Q: What surface of the target does this binder cover? The target is a Photobacterium methylated-DNA--[protein]-cysteine S-methyltransferase, possibly just one domain of it: MYYDLINTELGLIYLQADDQGLKLITIASDGYQPPPCWIHHPEKLQEYTLQLKQYLSGQRQQFSLRLAPDGTAFQHQVWQAIQAIPYGETRTSQQLAAQLGNKQAHQAVALAKNVNPIPILIPCHRVICQNPRISCRFGLDLINLLRALEKGHIPPKLRPL

The starting design is a 63-residue minibinder: QNPFFDETEEELRELVEDFSSEFMRDEIKYLRRQLRRFGGKDEYFEAMKKALEKQLEEIEENQ

A: It covers the target helix bearing Ala108, Leu111 and Val115, the loop from Arg133 to Gly139, a patch around Asp70 and Gln75, and an edge by Leu24 and Trp38. All structures and binding outcomes here are computed predictions, not measurements.

Q: How would you characterise the impact of E7Y/F19L on the bound state?

A: It is predicted to be destabilised. Binder Glu7 hydrogen-bonds to the side chain and backbone of target Ser135, whereas tyrosine only rests against Ile134. Binder Phe19 covers target Gln107, Ala108 and Leu111, but leucine reaches only Ala108. Either loss could be responsible.

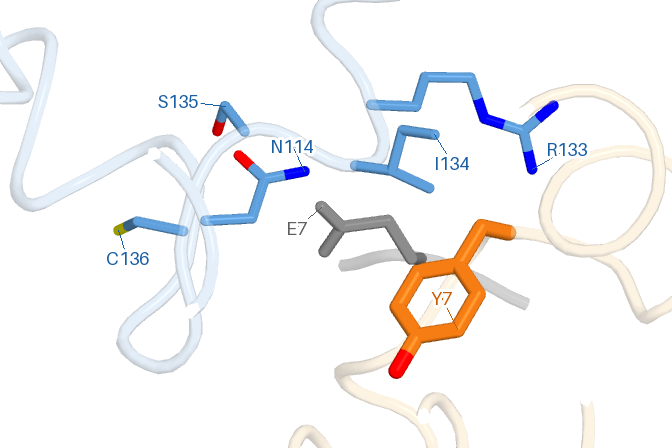
E7Y near target Arg133, Ile134 and Ser135, with the old side chain gray, the new one orange and target residues blue. Throughout, dashed lines are the polar contacts of just the one model drawn; the text counts only contacts that most of the models share.

Q: I'm thinking about F45V. Worth it?

A: Probably not; predicted binding falls sharply. Phe45, on the binder's third helix, lies against target Val115 and Arg137. The variant has no reliable pose, perhaps because valine is too short to span that space.

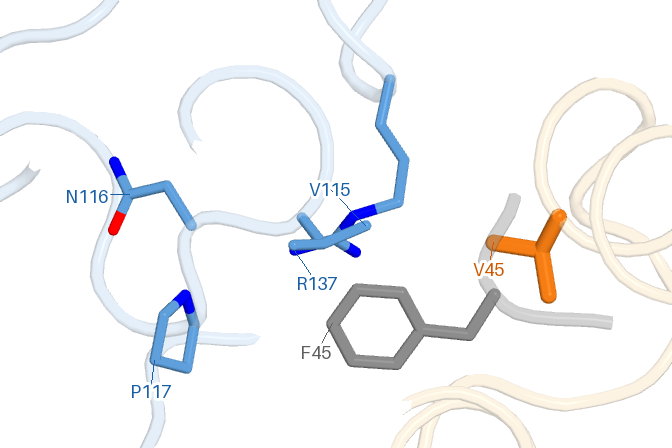
F45V with target Val115, Pro117 and Arg137.

Q: Does Y30D leave binding unchanged?

A: No, predicted binding drops steeply. Tyr30, on the binder's second helix, sits against target Gly71, Gln75, Trp79 and Val115, and hydrogen-bonds to the Val115 backbone. Aspartate yields no dependable complex, plausibly because it replaces a broad ring with a negative charge near target Asp70.

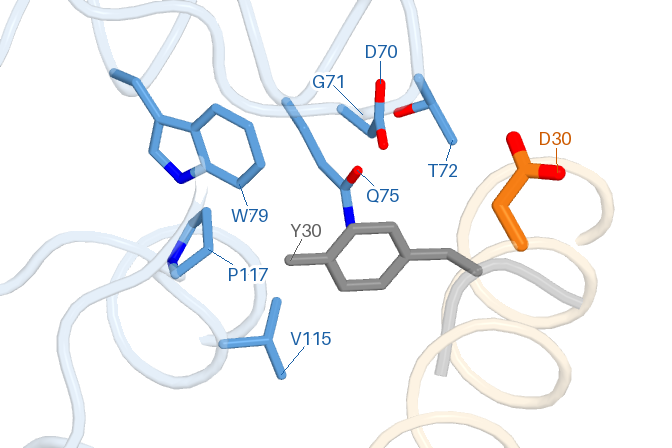
Y30D laid onto the earlier pose, with target Asp70, Gln75, Trp79 and Val115.

Q: What does Y44L do to the bound state?

A: It is strongly destabilised in the model. Binder Tyr44, on the third helix, packs against target Asn114 and Arg137 and hydrogen-bonds to Asn114. Leucine has neither the flat ring nor the hydroxyl, which may be why no convincing pose emerges.

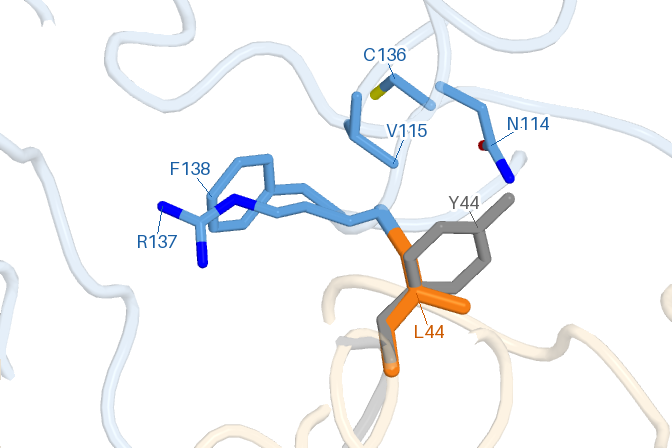
Y44L with target Asn114, Cys136 and Arg137.

Q: Is F38Y/Y44Q worth making?

A: Probably not; a large loss of binding is predicted. Binder Phe38 touches target Leu24 and Trp38, and Tyr44 loses its ring again. The variant's placement is uncertain. The leucine result makes position 44 the suspect, though this pair cannot establish that.

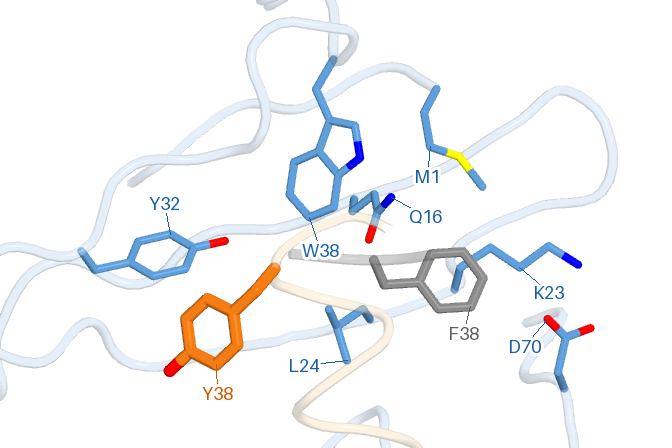
F38Y laid onto the earlier pose, with target Leu24, Trp38 and Asp70.

Q: Does D42E leave binding as it is?

A: Yes, the prediction is about the same. Either acid in this binder loop forms a salt bridge with target Arg137, so the extra length seems tolerated. The starting design remains the incumbent.

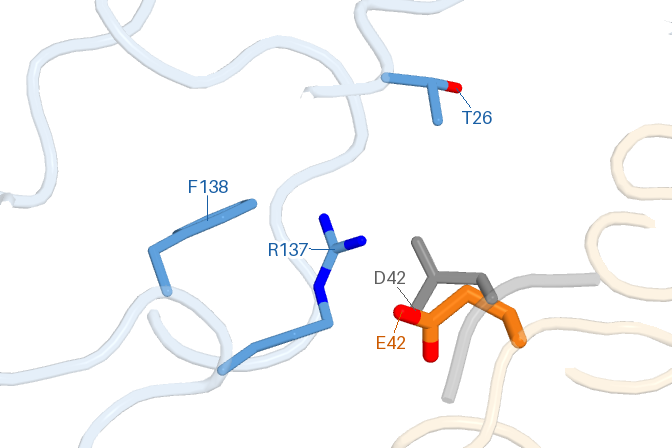
D42E with target Thr26, Arg137 and Phe138.

Q: How does F19K affect the bound state?

A: The model finds it greatly destabilised, with no trustworthy pose. Binder Phe19 covers target Ala108 and Leu111 from a loop, and lysine would probably bring an unpartnered charge onto that nonpolar surface.

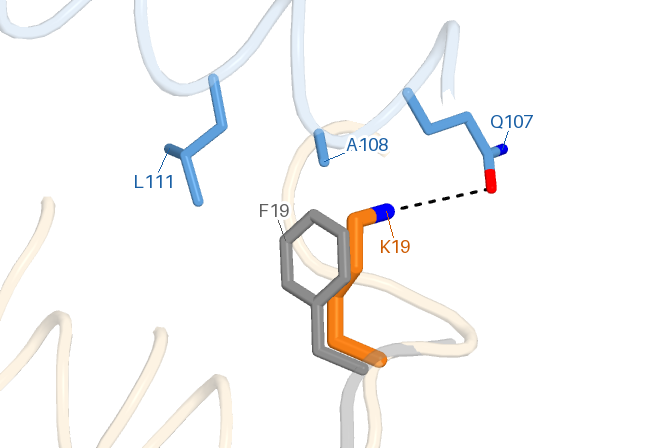
F19K with target Gln107, Ala108 and Leu111.

Q: Would L15F be worthwhile?

A: Probably, yes. A gain in binding is predicted. Leu15, on the binder's first helix, touches only target Leu111. Phenylalanine also reaches Gln107, Ala110 and Ile134, and its backbone hydrogen-bonds to Gln107. The larger ring appears to fill room between the target's helix and loop. This variant becomes the incumbent.

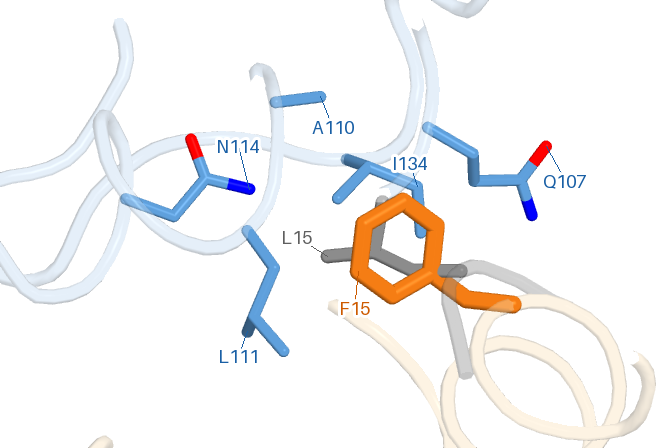
L15F with target Gln107, Ala110, Leu111 and Ile134.

Q: Is binding unchanged by F4S/Y30L?

A: Yes, roughly, as modelled. In the incumbent, binder Phe4 only grazes the target loop around Gly139, as does serine. Leu30 contacts target Asp70 and Gly71, giving up Gln75, Trp79 and Val115, while binder Gln34 gains a hydrogen bond to the Asp70 backbone. That may compensate, but the contacts don't fully explain the tie. Neither mutation is kept.

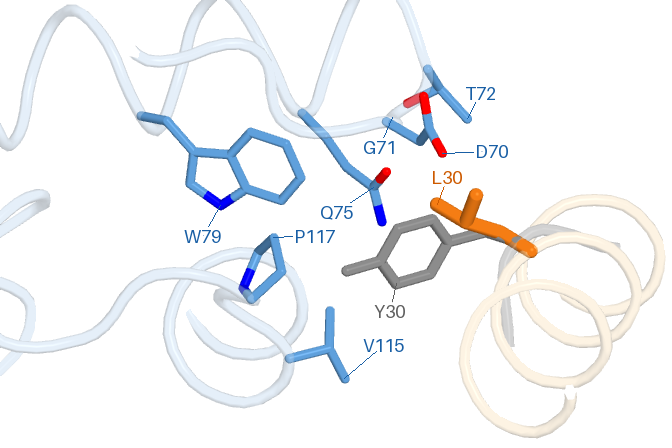
Y30L with target Asp70, Gly71, Trp79 and Val115.

Q: How would you describe the bound state with Y30R?

A: It is predicted to be severely destabilised. Binder Tyr30's contacts give way to no well-defined pose. Although target Asp70 is nearby, the surface by Trp79 and Val115 seems to accept neither charge.

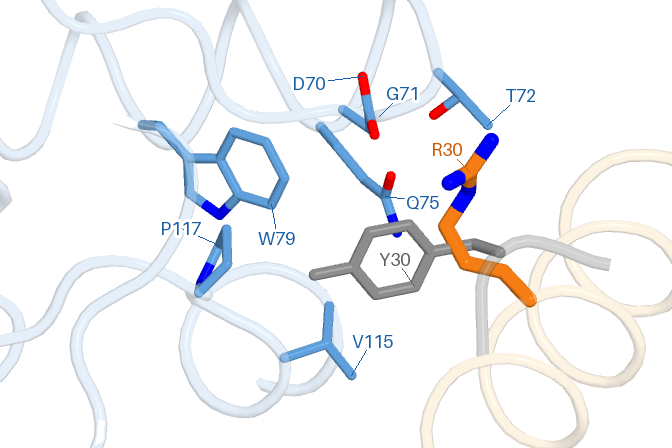
Y30R with target Asp70, Gln75, Trp79 and Val115.

Q: What about F45Y? Worth it?

A: Probably, yes; binding is expected to rise. The binder's ring stays against target Val115 and Arg137, and tyrosine adds a hydrogen bond to the Val115 backbone. Binder Tyr30 loses its own bond to that backbone and its contact with Trp79, so position 45 may be the better place to supply the hydroxyl. F45Y joins L15F in the incumbent.

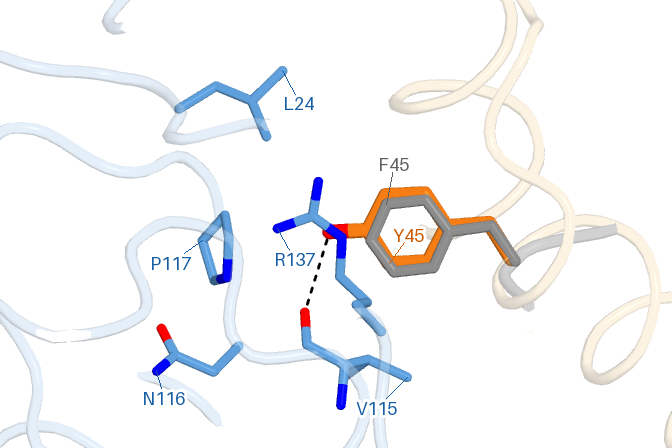
F45Y with target Val115, Pro117 and Arg137.

Q: Does E27N/Y30W leave binding unchanged?

A: No, predicted binding goes up. Binder Asn27 keeps Glu27's contact with target Leu111 but drops its hydrogen bond to Gln75. Trp30 retains target Gly71, Gln75 and Val115, adds Thr72 and Trp79, and hydrogen-bonds to Gln75 and the Asp70 backbone. A broad ring with a polar NH plausibly suits this mixed surface, but the gain belongs to the pair. Both enter the incumbent.

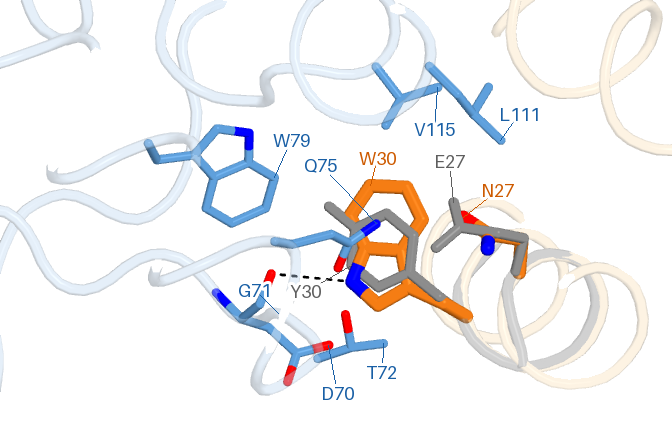
E27N/Y30W with target Asp70, Gln75, Trp79, Leu111 and Val115.

Q: What is the impact of W30S on the bound state?

A: A large destabilisation is predicted, and no credible pose remains. Serine is probably too small to replace binder Trp30's packing across target Gly71, Trp79 and Val115.

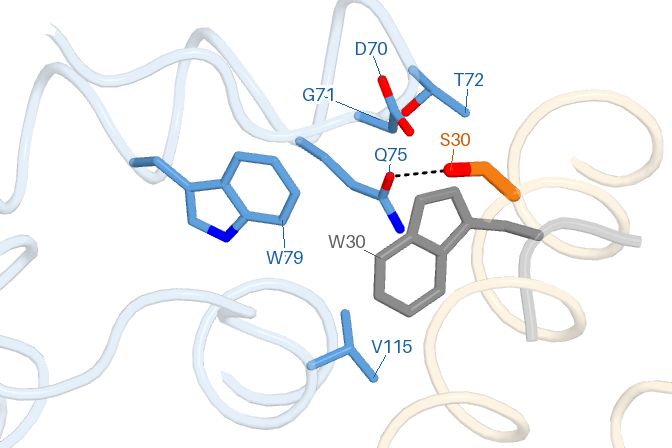
W30S with target Gly71, Gln75, Trp79 and Val115.

Q: Is K41Q worth trying?

A: Not for binding; little change is expected. Lys41, in a binder loop, has no lasting target contact. Glutamine touches target Tyr32 and hydrogen-bonds to the Gln33 backbone, but such peripheral contacts may gain little over contact with water. The incumbent stands.

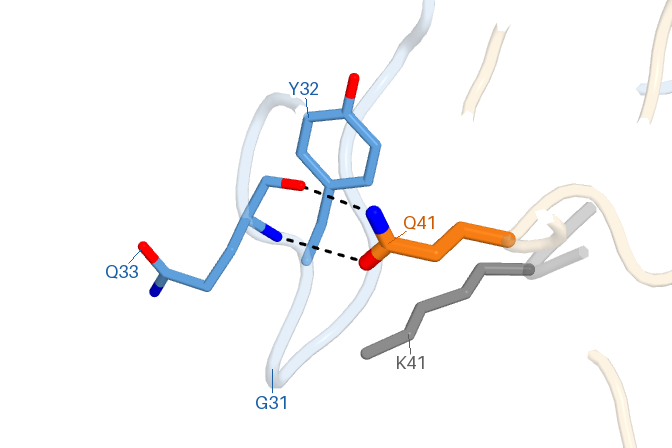
K41Q with target Gly31, Tyr32 and Gln33.

Q: Does binding stay the same with F38R?

A: Yes, it is predicted to be much the same. Arginine at binder position 38 keeps phenylalanine's contact with target Leu24 and loses Trp38. This edge apparently does not need a ring. The mutation is not adopted.

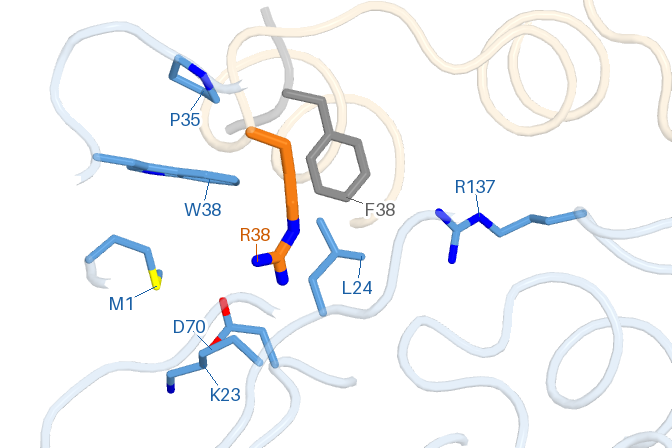
F38R with target Leu24, Trp38 and Asp70.

Q: How does the bound state respond to F38Y/K41Q?

A: It is essentially unaltered in the model. Binder Tyr38 keeps target Leu24 and Trp38, adds Gln16 and hydrogen-bonds to Asp70, while Gln41 again meets target Tyr32 and Gln33. The extra contacts bring no clear benefit, so the incumbent stays. Tolerance of Tyr38 here also points to Y44Q in the earlier pair, although the background differs.

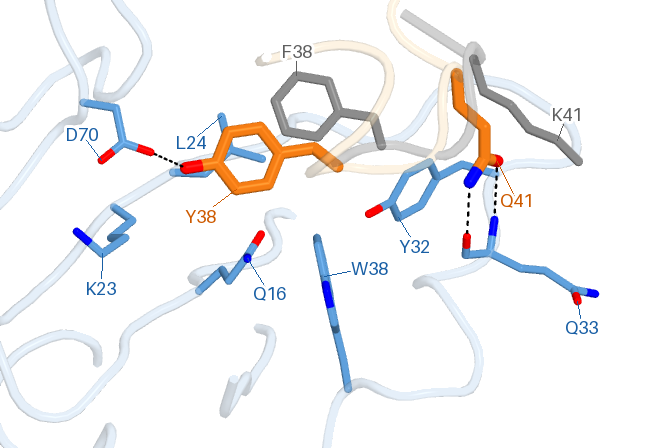
F38Y/K41Q with target Leu24, Tyr32, Gln33, Trp38 and Asp70.

Q: Which design comes out best?

A: The one carrying L15F/E27N/Y30W/F45Y, predicted to bind far better than the start, with a confidently modelled interface: QNPFFDETEEELREFVEDFSSEFMRDNIKWLRRQLRRFGGKDEYYEAMKKALEKQLEEIEENQ

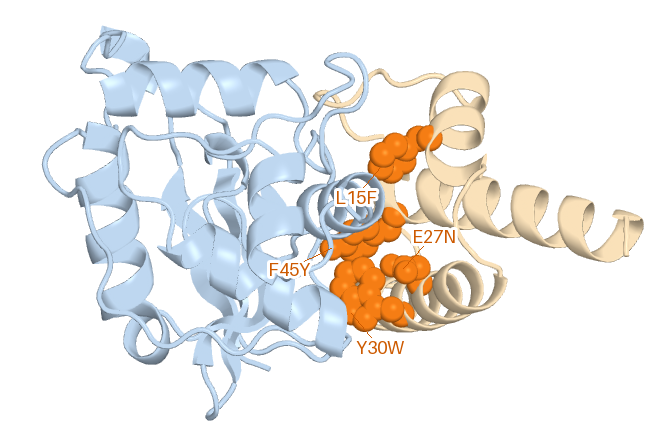
The final complex, with the target pale blue, the binder pale orange and the changed side chains as orange spheres.

Q: What does this target want from a binder?

A: The predictions favor aromatic side chains along its Ala108 to Val115 stretch. On the binder, that means phenylalanine at 15 and 19 around target Leu111, tyrosine at 44 against Asn114 and Arg137, and tyrosine at 45 reaching the Val115 backbone. Position 30 does best as tryptophan, paired with Asn27, though leucine is tolerated alongside Ser4. Binder Glu7 meets target Ser135, and acids at 11 and 42 pair with target Arg133 and Arg137, though their individual value is not established.

The predictions disfavor charged or very small residues at 30, lysine at 19, and losing the ring at 44 or 45. Binder positions 38 and 41 accept the substitutions tried on the final design, but extra contacts there bring no predicted gain.